The target was the 3-hydroxyacyl-[acyl-carrier-protein] dehydratase FabZ from Planctomycetaceae.

Target sequence: MDQEQIKECIPHRDPFLWIDEVLELSENNIHATTYINPDLPVFQGHYPDFPIMPGVLQIEMALQAGAILISRKHALEADKVPVATRINNVKFKHMVRPGDTANVYVEVTERLKDTFYMTGKIVVDGQTCTRLDFAATATDSPG

Starting nanobody (VHH), numbered sequentially along the chain: EVQLVESGGGVVQPGGSLRLSCVASRITYGLPQMAWYRQTPGNQRDWLATISYEGATIYADSVKGRFTVSRDNAKNTVYLQMNSLRPEDTALYYCRDNLRGYWGQGTLVTVSS

Modelled complex:
Amino acid sequence: MDQEQIKECIPHRDPFLWIDEVLELSENNIHATTYINPDLPVFQGHYPDFPIMPGVLQIEMALQAGAILISRKHALEADKVPVATRINNVKFKHMVRPGDTANVYVEVTERLKDTFYMTGKIVVDGQTCTRLDFAATATDSPG
Amino acid sequence: EVQLVESGGGVVQPGGSLRLSCVASRITYGLPQMAWYRQTPGNQRDWLATISYEGATIYADSVKGRFTVSRDNAKNTVYLQMNSLRPEDTALYYCRDNLRGYWGQGTLVTVSS
């Protein structure tokens, strides 16, 4: 699944679309990738002498991968879209740096009506850099 | 900009069947999660069914077991098979692109003896 197909799944667009490609997609699991481009504007300020990918943007990568999974594999009532409602147990174990390819893994562990409970991780070169739990709840789409 | 055109509406007797089609044009990225709605005069549009890109479905209780949604991604088309039709199914039927928020113009279904 390329970026054009990703745009069919979620409303996110440049400069806030953080998923480049989906490599594997099943009912409850997604494996996506994003290239950590050294030219990203965020590195001008985070940090000027020591560019590292902000942890909050790594969280966003997981949220977007989760949204793709839900949109593609799960039917929602009416015109609802998944919106993150809870993020927990975030652990940052290793830095993600310019030039890395981030492997984003998300699993739906449970669905209760309109709410999806998920785990996510960011992996670079076989090492887990970030892991989290999160929940998304289906809510009415704008427009 | 996506354009959605519904077709297949008409007049049918109670207990009959119809198959509605929703054809999309001006598509750049293909059809996302799609839905069917219906509307009677003076009322809000009622959601009937949703189908994901890969064919997962969910139905409103009022139509479950009688209506079946399906899709043909190669033709950018979504279908609504309506069986065991009742007079209360008389309505204007719409398809909707749930990602982009686009609606079709609707197709009229009349169920009367």

All structures and outcomes here were computed from predicted models of the binding interface, not measured.

## Mutant 1: Gly30Asp and Leu99Phe

In the nanobody's CDR1, the backbone of Gly30 hydrogen-bonded to target Glu8, while Leu99 in CDR3 rested against target Glu8, Ile10 and Pro11. The predicted effect of Gly30Asp with Leu99Phe on binding, judged against the starting design, was a reduction. The mutant could not be placed reliably on the target. An aspartate near Glu8 may have caused charge repulsion, although the replacements were not tested separately.

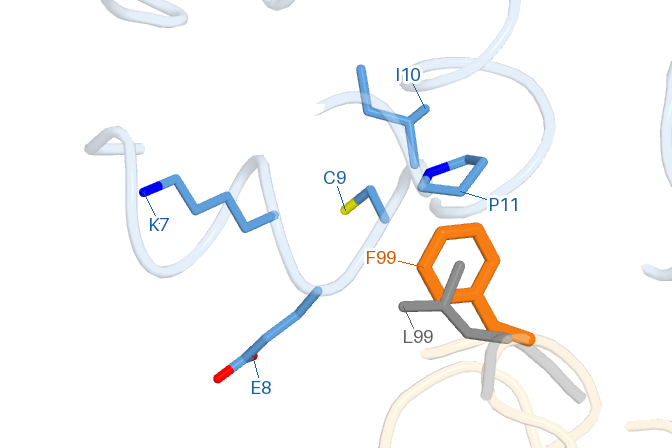
Leu99Phe beside target Lys7 to Pro11, with the old side chain in gray, the new one in orange and target residues in blue. Only one of the repeated predictions is pictured each time, with dashes for its possible hydrogen bonds; the text follows the consensus of the predictions, so the two can differ.

## Mutant 2: Gln33Asn

Gln33 in CDR1 hydrogen-bonded to the target backbone at Ser71, His74 and Leu76. Gln33Asn gave a worse predicted binder, with no dependable binding geometry. Asparagine keeps the amide but is one carbon shorter, so in this setting it may have failed to span the same backbone groups.

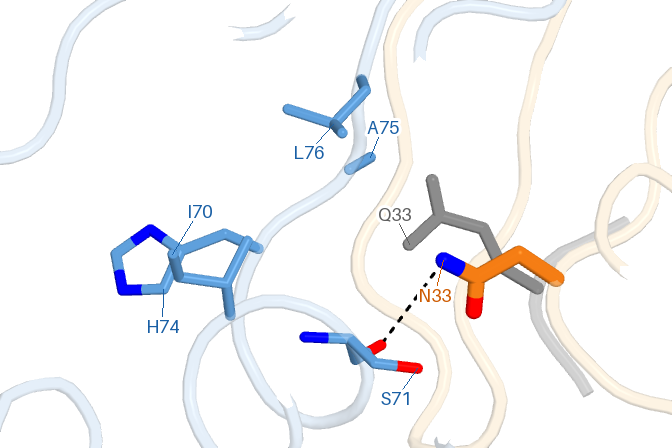
Gln33Asn with target Ser71, His74 and Leu76.

## Mutant 3: Tyr29Gly and Ile58Asn

Binder Tyr29 lay against target Glu4, Lys7 and Glu8, and Ile58 in CDR2 touched target Ala75 and Glu77. The Tyr29Gly and Ile58Asn variant behaved in the model as a compromised binder. Its position on the target was uncertain. Both replacements removed nonpolar surface, which plausibly cost packing.

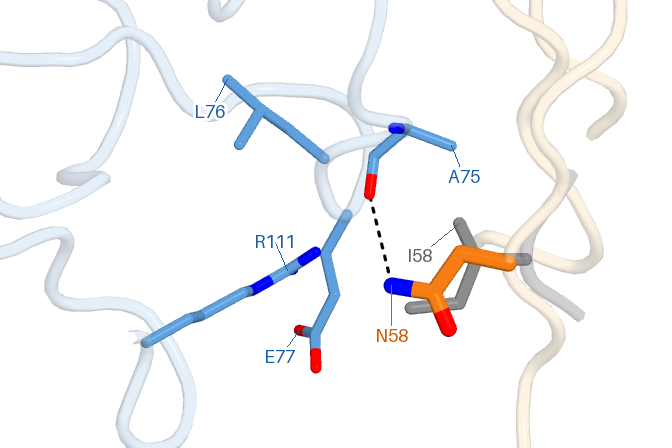
Ile58Asn near target Ala75, Leu76 and Glu77.

## Mutant 4: Pro32Arg, Glu54Gln and Ala56Met

Binder Glu54 formed salt bridges with target Arg72 and Lys73. Binder Pro32 only grazed target Glu8, as did binder Ala56 with target Lys73 and Ala75. The computed outcome of Pro32Arg, Glu54Gln and Ala56Met was a destabilized complex. No clear arrangement emerged. Losing the charge at position 54 was one likely cause, though the larger side chains at 32 and 56 could also have interfered.

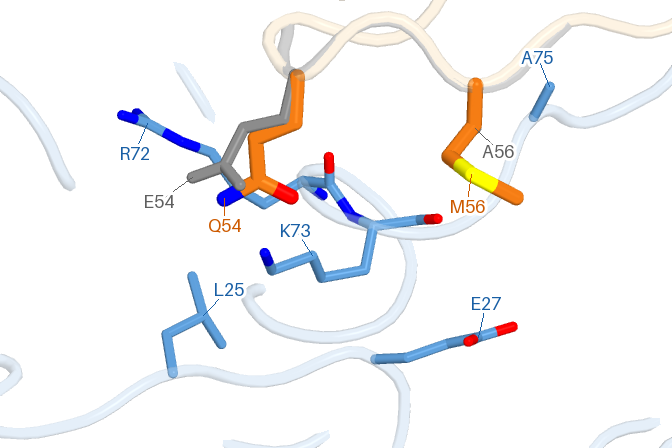
Glu54Gln and Ala56Met, laid onto the earlier design's pose, with target Arg72, Lys73 and Ala75.

## Mutant 5: Gln33Leu, Tyr53Phe and Leu99Phe

Binder Gln33 bonded to the target backbone, Tyr53 leaned on target Arg72, and Leu99 covered the patch around target Ile10. The thing to know about Gln33Leu, Tyr53Phe and Leu99Phe is that together they weakened the predicted interaction. The model was too uncertain to assign new contacts. A leucine side chain cannot hydrogen-bond, which made position 33 a reasonable suspect.

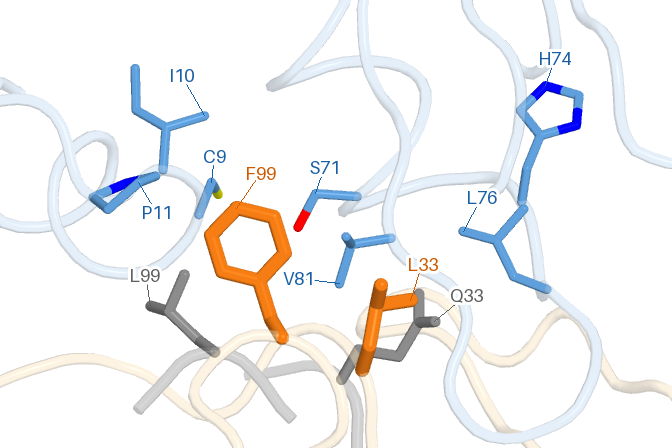
Leu99Phe and Gln33Leu with target Ile10, Pro11, Ser71, His74 and Leu76.

## Mutant 6: Glu54Val and Asn98Met

Binder Glu54 paired with target Arg72 and Lys73, and Asn98 in CDR3 hydrogen-bonded to the backbone of target Ala78. The expected effect of Glu54Val with Asn98Met was weaker binding. The nanobody found no convincing placement, perhaps because hydrophobic side chains now faced groups that needed polar partners.

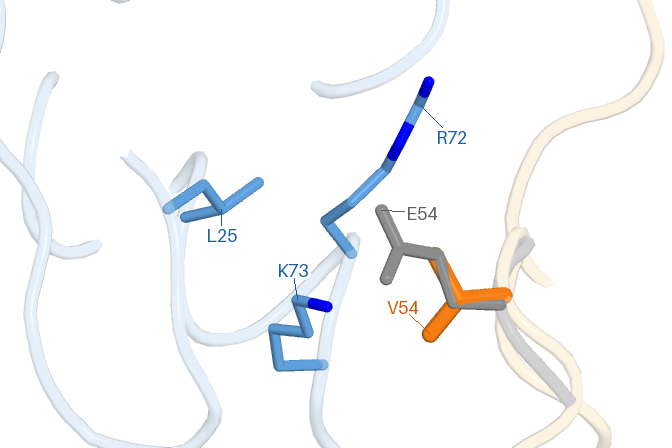
Glu54Val beside target Arg72 and Lys73.

## Mutant 7: Gly30Ser and Ile58Lys

Binder Gly30 reached target Glu8 through its backbone, and Ile58 sat against target Ala75 and Glu77. The modelled effect of Gly30Ser with Ile58Lys, judged against the best design so far, was a reduction in binding. The new contacts could not be trusted. Lysine might seem a good partner for Glu77, but position 58 may have needed nonpolar packing more than charge.

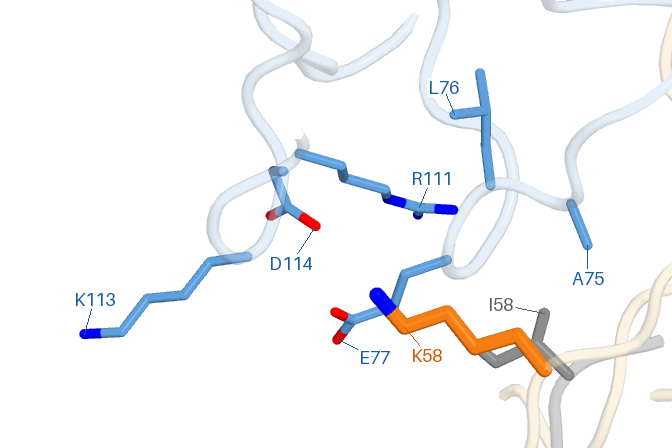
Ile58Lys with target Ala75, Glu77, Arg111 and Lys113.

## Mutant 8: Gln33Tyr and Thr50Val

Binder Gln33 and Thr50 both hydrogen-bonded to the backbone of target Leu76, with Gln33 also reaching target Ser71 and His74. Gln33Tyr with Thr50Val made a worse binder in the prediction, so the starting design remained the best so far. The binding mode was unresolved. Valine lacks threonine's hydroxyl and tyrosine is much bulkier than glutamine, so either could have disrupted these bonds.

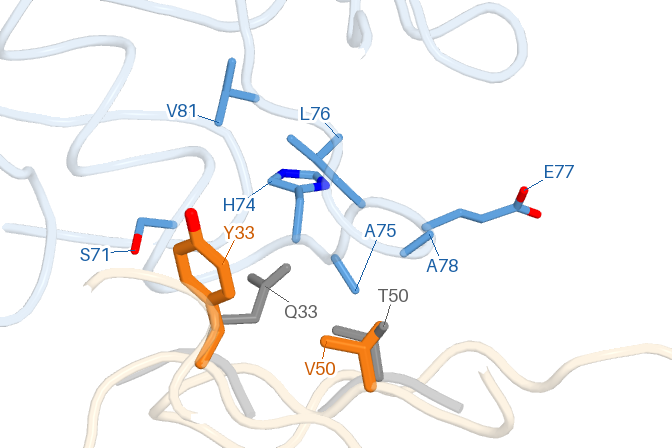
Gln33Tyr and Thr50Val with target Ser71, His74 and Leu76.

## Mutant 9: Tyr53Met, Glu54Asp and Leu99Phe

Binder Tyr53 touched target Arg72, Glu54 bridged to target Arg72 and Lys73, and Leu99 met target Glu8, Ile10 and Pro11. The variant carrying Tyr53Met, Glu54Asp and Leu99Phe behaved as an improved binder in the model and became the best design so far.

Asp54 kept the salt bridges and added a backbone-to-backbone hydrogen bond with target Arg72. Met53 reached target Cys9 as well as Arg72, and Phe99 spread across target Lys7 to Pro11, although binder Tyr37 lost contact with target Ala78. Preserved charge and broader packing probably helped. Leu99Phe had also appeared in mutants 1 and 5, a reminder that a combination's outcome need not apply to each member.

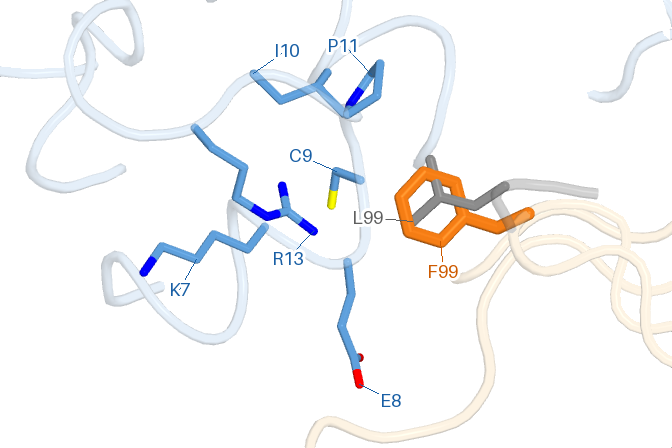
Leu99Phe with target Lys7 to Pro11 and Arg13.

## Mutant 10: Tyr29His and Ser52Thr

Binder Tyr29 now lay on target Glu4 and Glu8, and Ser52 hydrogen-bonded to the backbone of target Arg72. The predicted outcome of Tyr29His with Ser52Thr was a more stable complex, and both were carried forward.

Thr52 kept the bond and also nestled against target Arg72, His74 and Ala75, while His29 made no consistent contact. Neighboring contacts shifted, including loss of the Asp54 backbone bond and return of the Tyr37 contact. Threonine's extra methyl group probably filled space, though its contribution was not isolated.

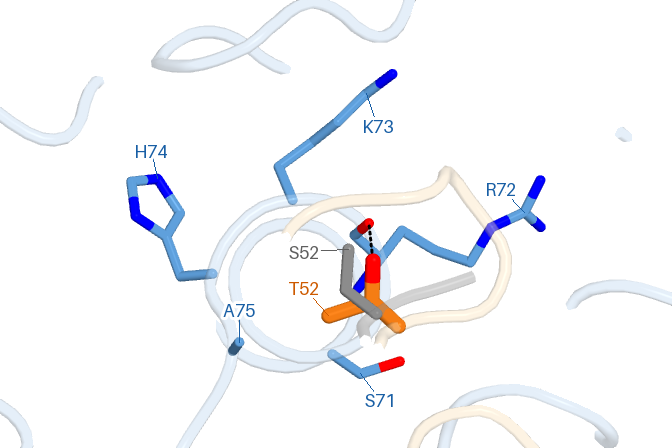
Ser52Thr with target Arg72, His74 and Ala75.

## Mutant 11: Pro32Gly and Thr52Ser

Binder Pro32 touched target Cys9, and Thr52 fitted against target Arg72, His74 and Ala75. The point about Pro32Gly with Thr52Ser is that the pair weakened the computed interaction, so neither was kept.

Gly32 had no lasting contact. Ser52 retained its hydrogen bond but packed only against target His74, and contacts regained by binder His29, Met53 and Asp54 did not compensate. The missing methyl group, a more flexible CDR1, or both could explain the loss.

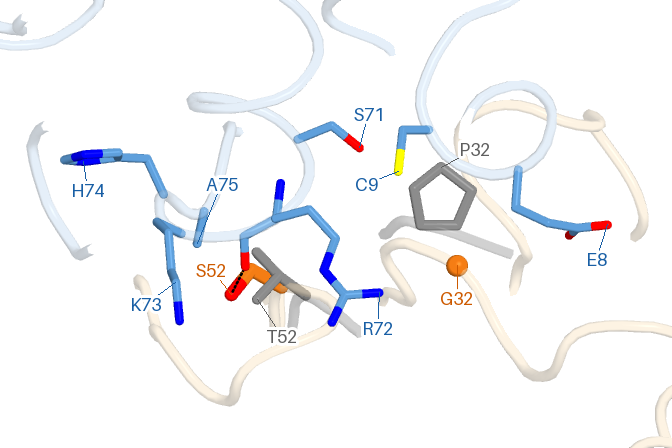
Thr52Ser and Pro32Gly with target Cys9, Arg72, His74 and Ala75.

## Mutant 12: Gln33Asn and Ile58Leu

Binder Gln33 still bonded to the backbone of target Ser71, His74 and Leu76, while Ile58 touched only target Ala75. The expected effect of Gln33Asn with Ile58Leu was stronger binding, and this became the best design so far.

Asn33 kept only the bond to Ser71, but Leu58 extended over target Ala75, Leu76 and Glu77. Binder Asn98 regained its bond to target Ala78, and binder His29 and Phe99 met target Glu8. Gln33Asn alone had hurt the starting design, so its effect apparently depended on Leu58 or the earlier replacements.

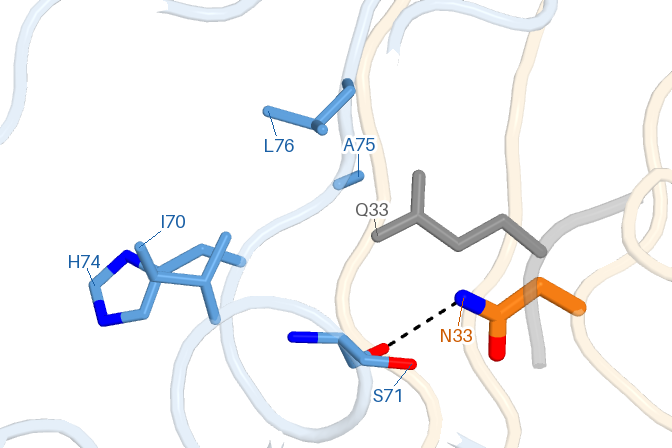
Gln33Asn near target Ser71, His74, Ala75 and Leu76.

## Mutant 13: Asn98Ser and Phe99His

Binder Asn98 bonded to the backbone of target Ala78, and Phe99 covered target Lys7, Glu8 and Ile10. The predicted effect of Asn98Ser with Phe99His, relative to the best design so far, was reduced binding, and both were dropped.

Ser98 merely brushed target Asp79. His99 hydrogen-bonded to the backbone of target Lys7 and Glu8 but no longer lay against Ile10. The new polar bonds seemingly did not repay the lost hydrophobic contact and Ala78 bond.

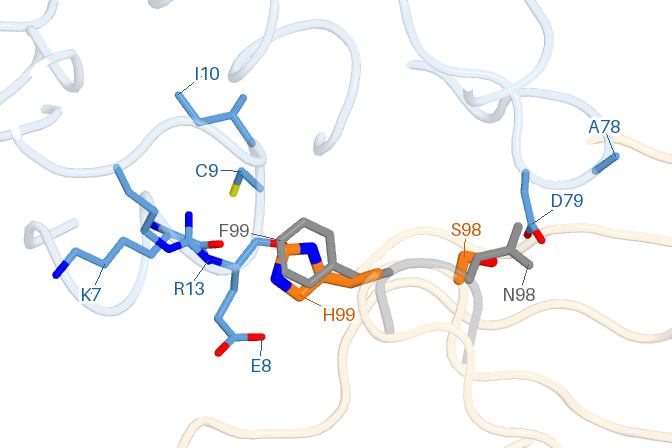
Phe99His and Asn98Ser with target Lys7, Glu8, Ile10, Ala78 and Asp79.

## Mutant 14: Gly30Ser

By this stage, binder Gly30 had no persistent contact with the target. Gly30Ser gave a better predicted binder and was kept.

Ser30 hydrogen-bonded to target Glu8, while binder Arg100 lost its salt bridge to that residue. A small hydroxyl side chain suits a carboxylate, and the exchange appeared favorable. The setback in mutant 7 may therefore have come from Ile58Lys or from the different background.

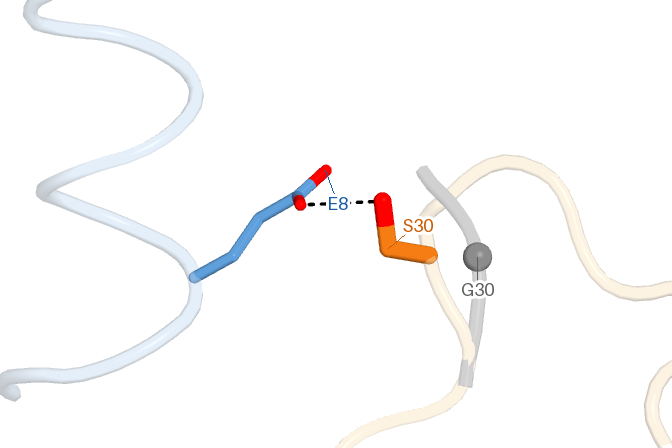
Gly30Ser beside target Glu8.

## Mutant 15: Phe99Trp

Binder Phe99 rested on target Glu8, Cys9 and Ile10. The Phe99Trp variant behaved as a compromised binder in the prediction, so phenylalanine stayed. Trp99 kept those contacts and added target Pro11, so the contacts did not explain the result.

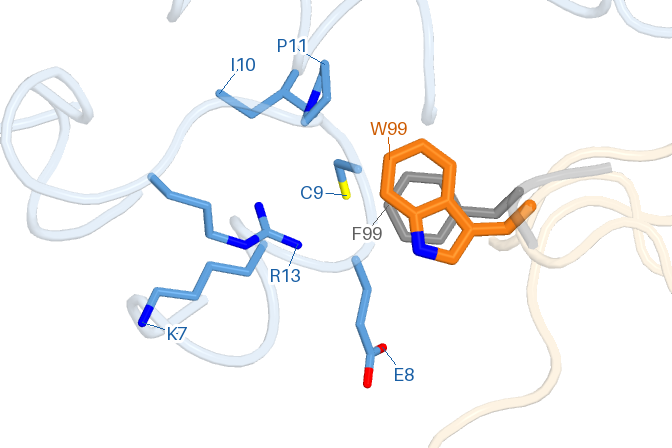
Phe99Trp with target Glu8, Cys9, Ile10 and Pro11.

## The resulting design and the target's preferences

The best design overall was mutant 14, carrying Tyr29His, Gly30Ser, Gln33Asn, Ser52Thr, Tyr53Met, Glu54Asp, Ile58Leu and Leu99Phe. It was predicted to bind far better than the starting nanobody, with a confidently modelled interface.

Final sequence: EVQLVESGGGVVQPGGSLRLSCVASRITHSLPNMAWYRQTPGNQRDWLATITMDGATLYADSVKGRFTVSRDNAKNTVYLQMNSLRPEDTALYYCRDNFRGYWGQGTLVTVSS

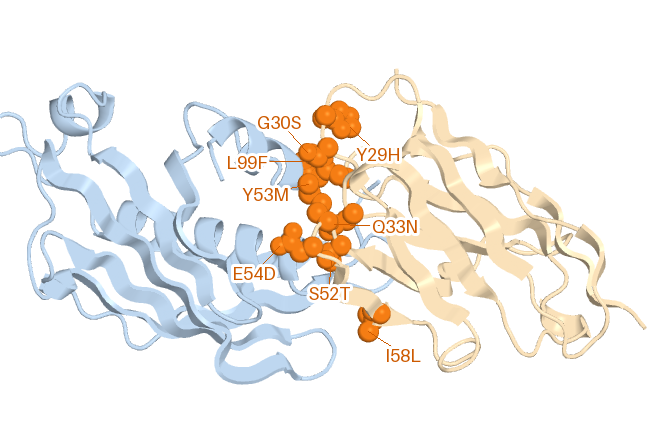
The whole final complex, with the target in pale blue, the binder in pale orange and side chains that differ from the start as orange spheres.

Along target Ser71 to Asp79, the predictions favored compact polar side chains that bonded to the backbone: binder Asn33 to Ser71, Thr52 to Arg72, Thr50 to Leu76 and Asn98 to Ala78. Complementary charges accompanied them, with binder Asp54 facing target Arg72 and Lys73, and binder Arg96 facing target Asp79. Packing came from binder Met53 and Leu58, and from the unvaried framework residues Tyr37 and Trp47.

At target Glu8 to Ile10, the predictions favored serine at binder position 30 and phenylalanine at 99, where tryptophan did worse.

They disfavored mutants that removed the charge at binder position 54, put leucine or tyrosine at 33, made 58 polar or charged, introduced glycine at 29 or 32, or gave up the hydrogen bonds at 50 or 98. Each of those warnings came from combined replacements, so none is certain for a single position.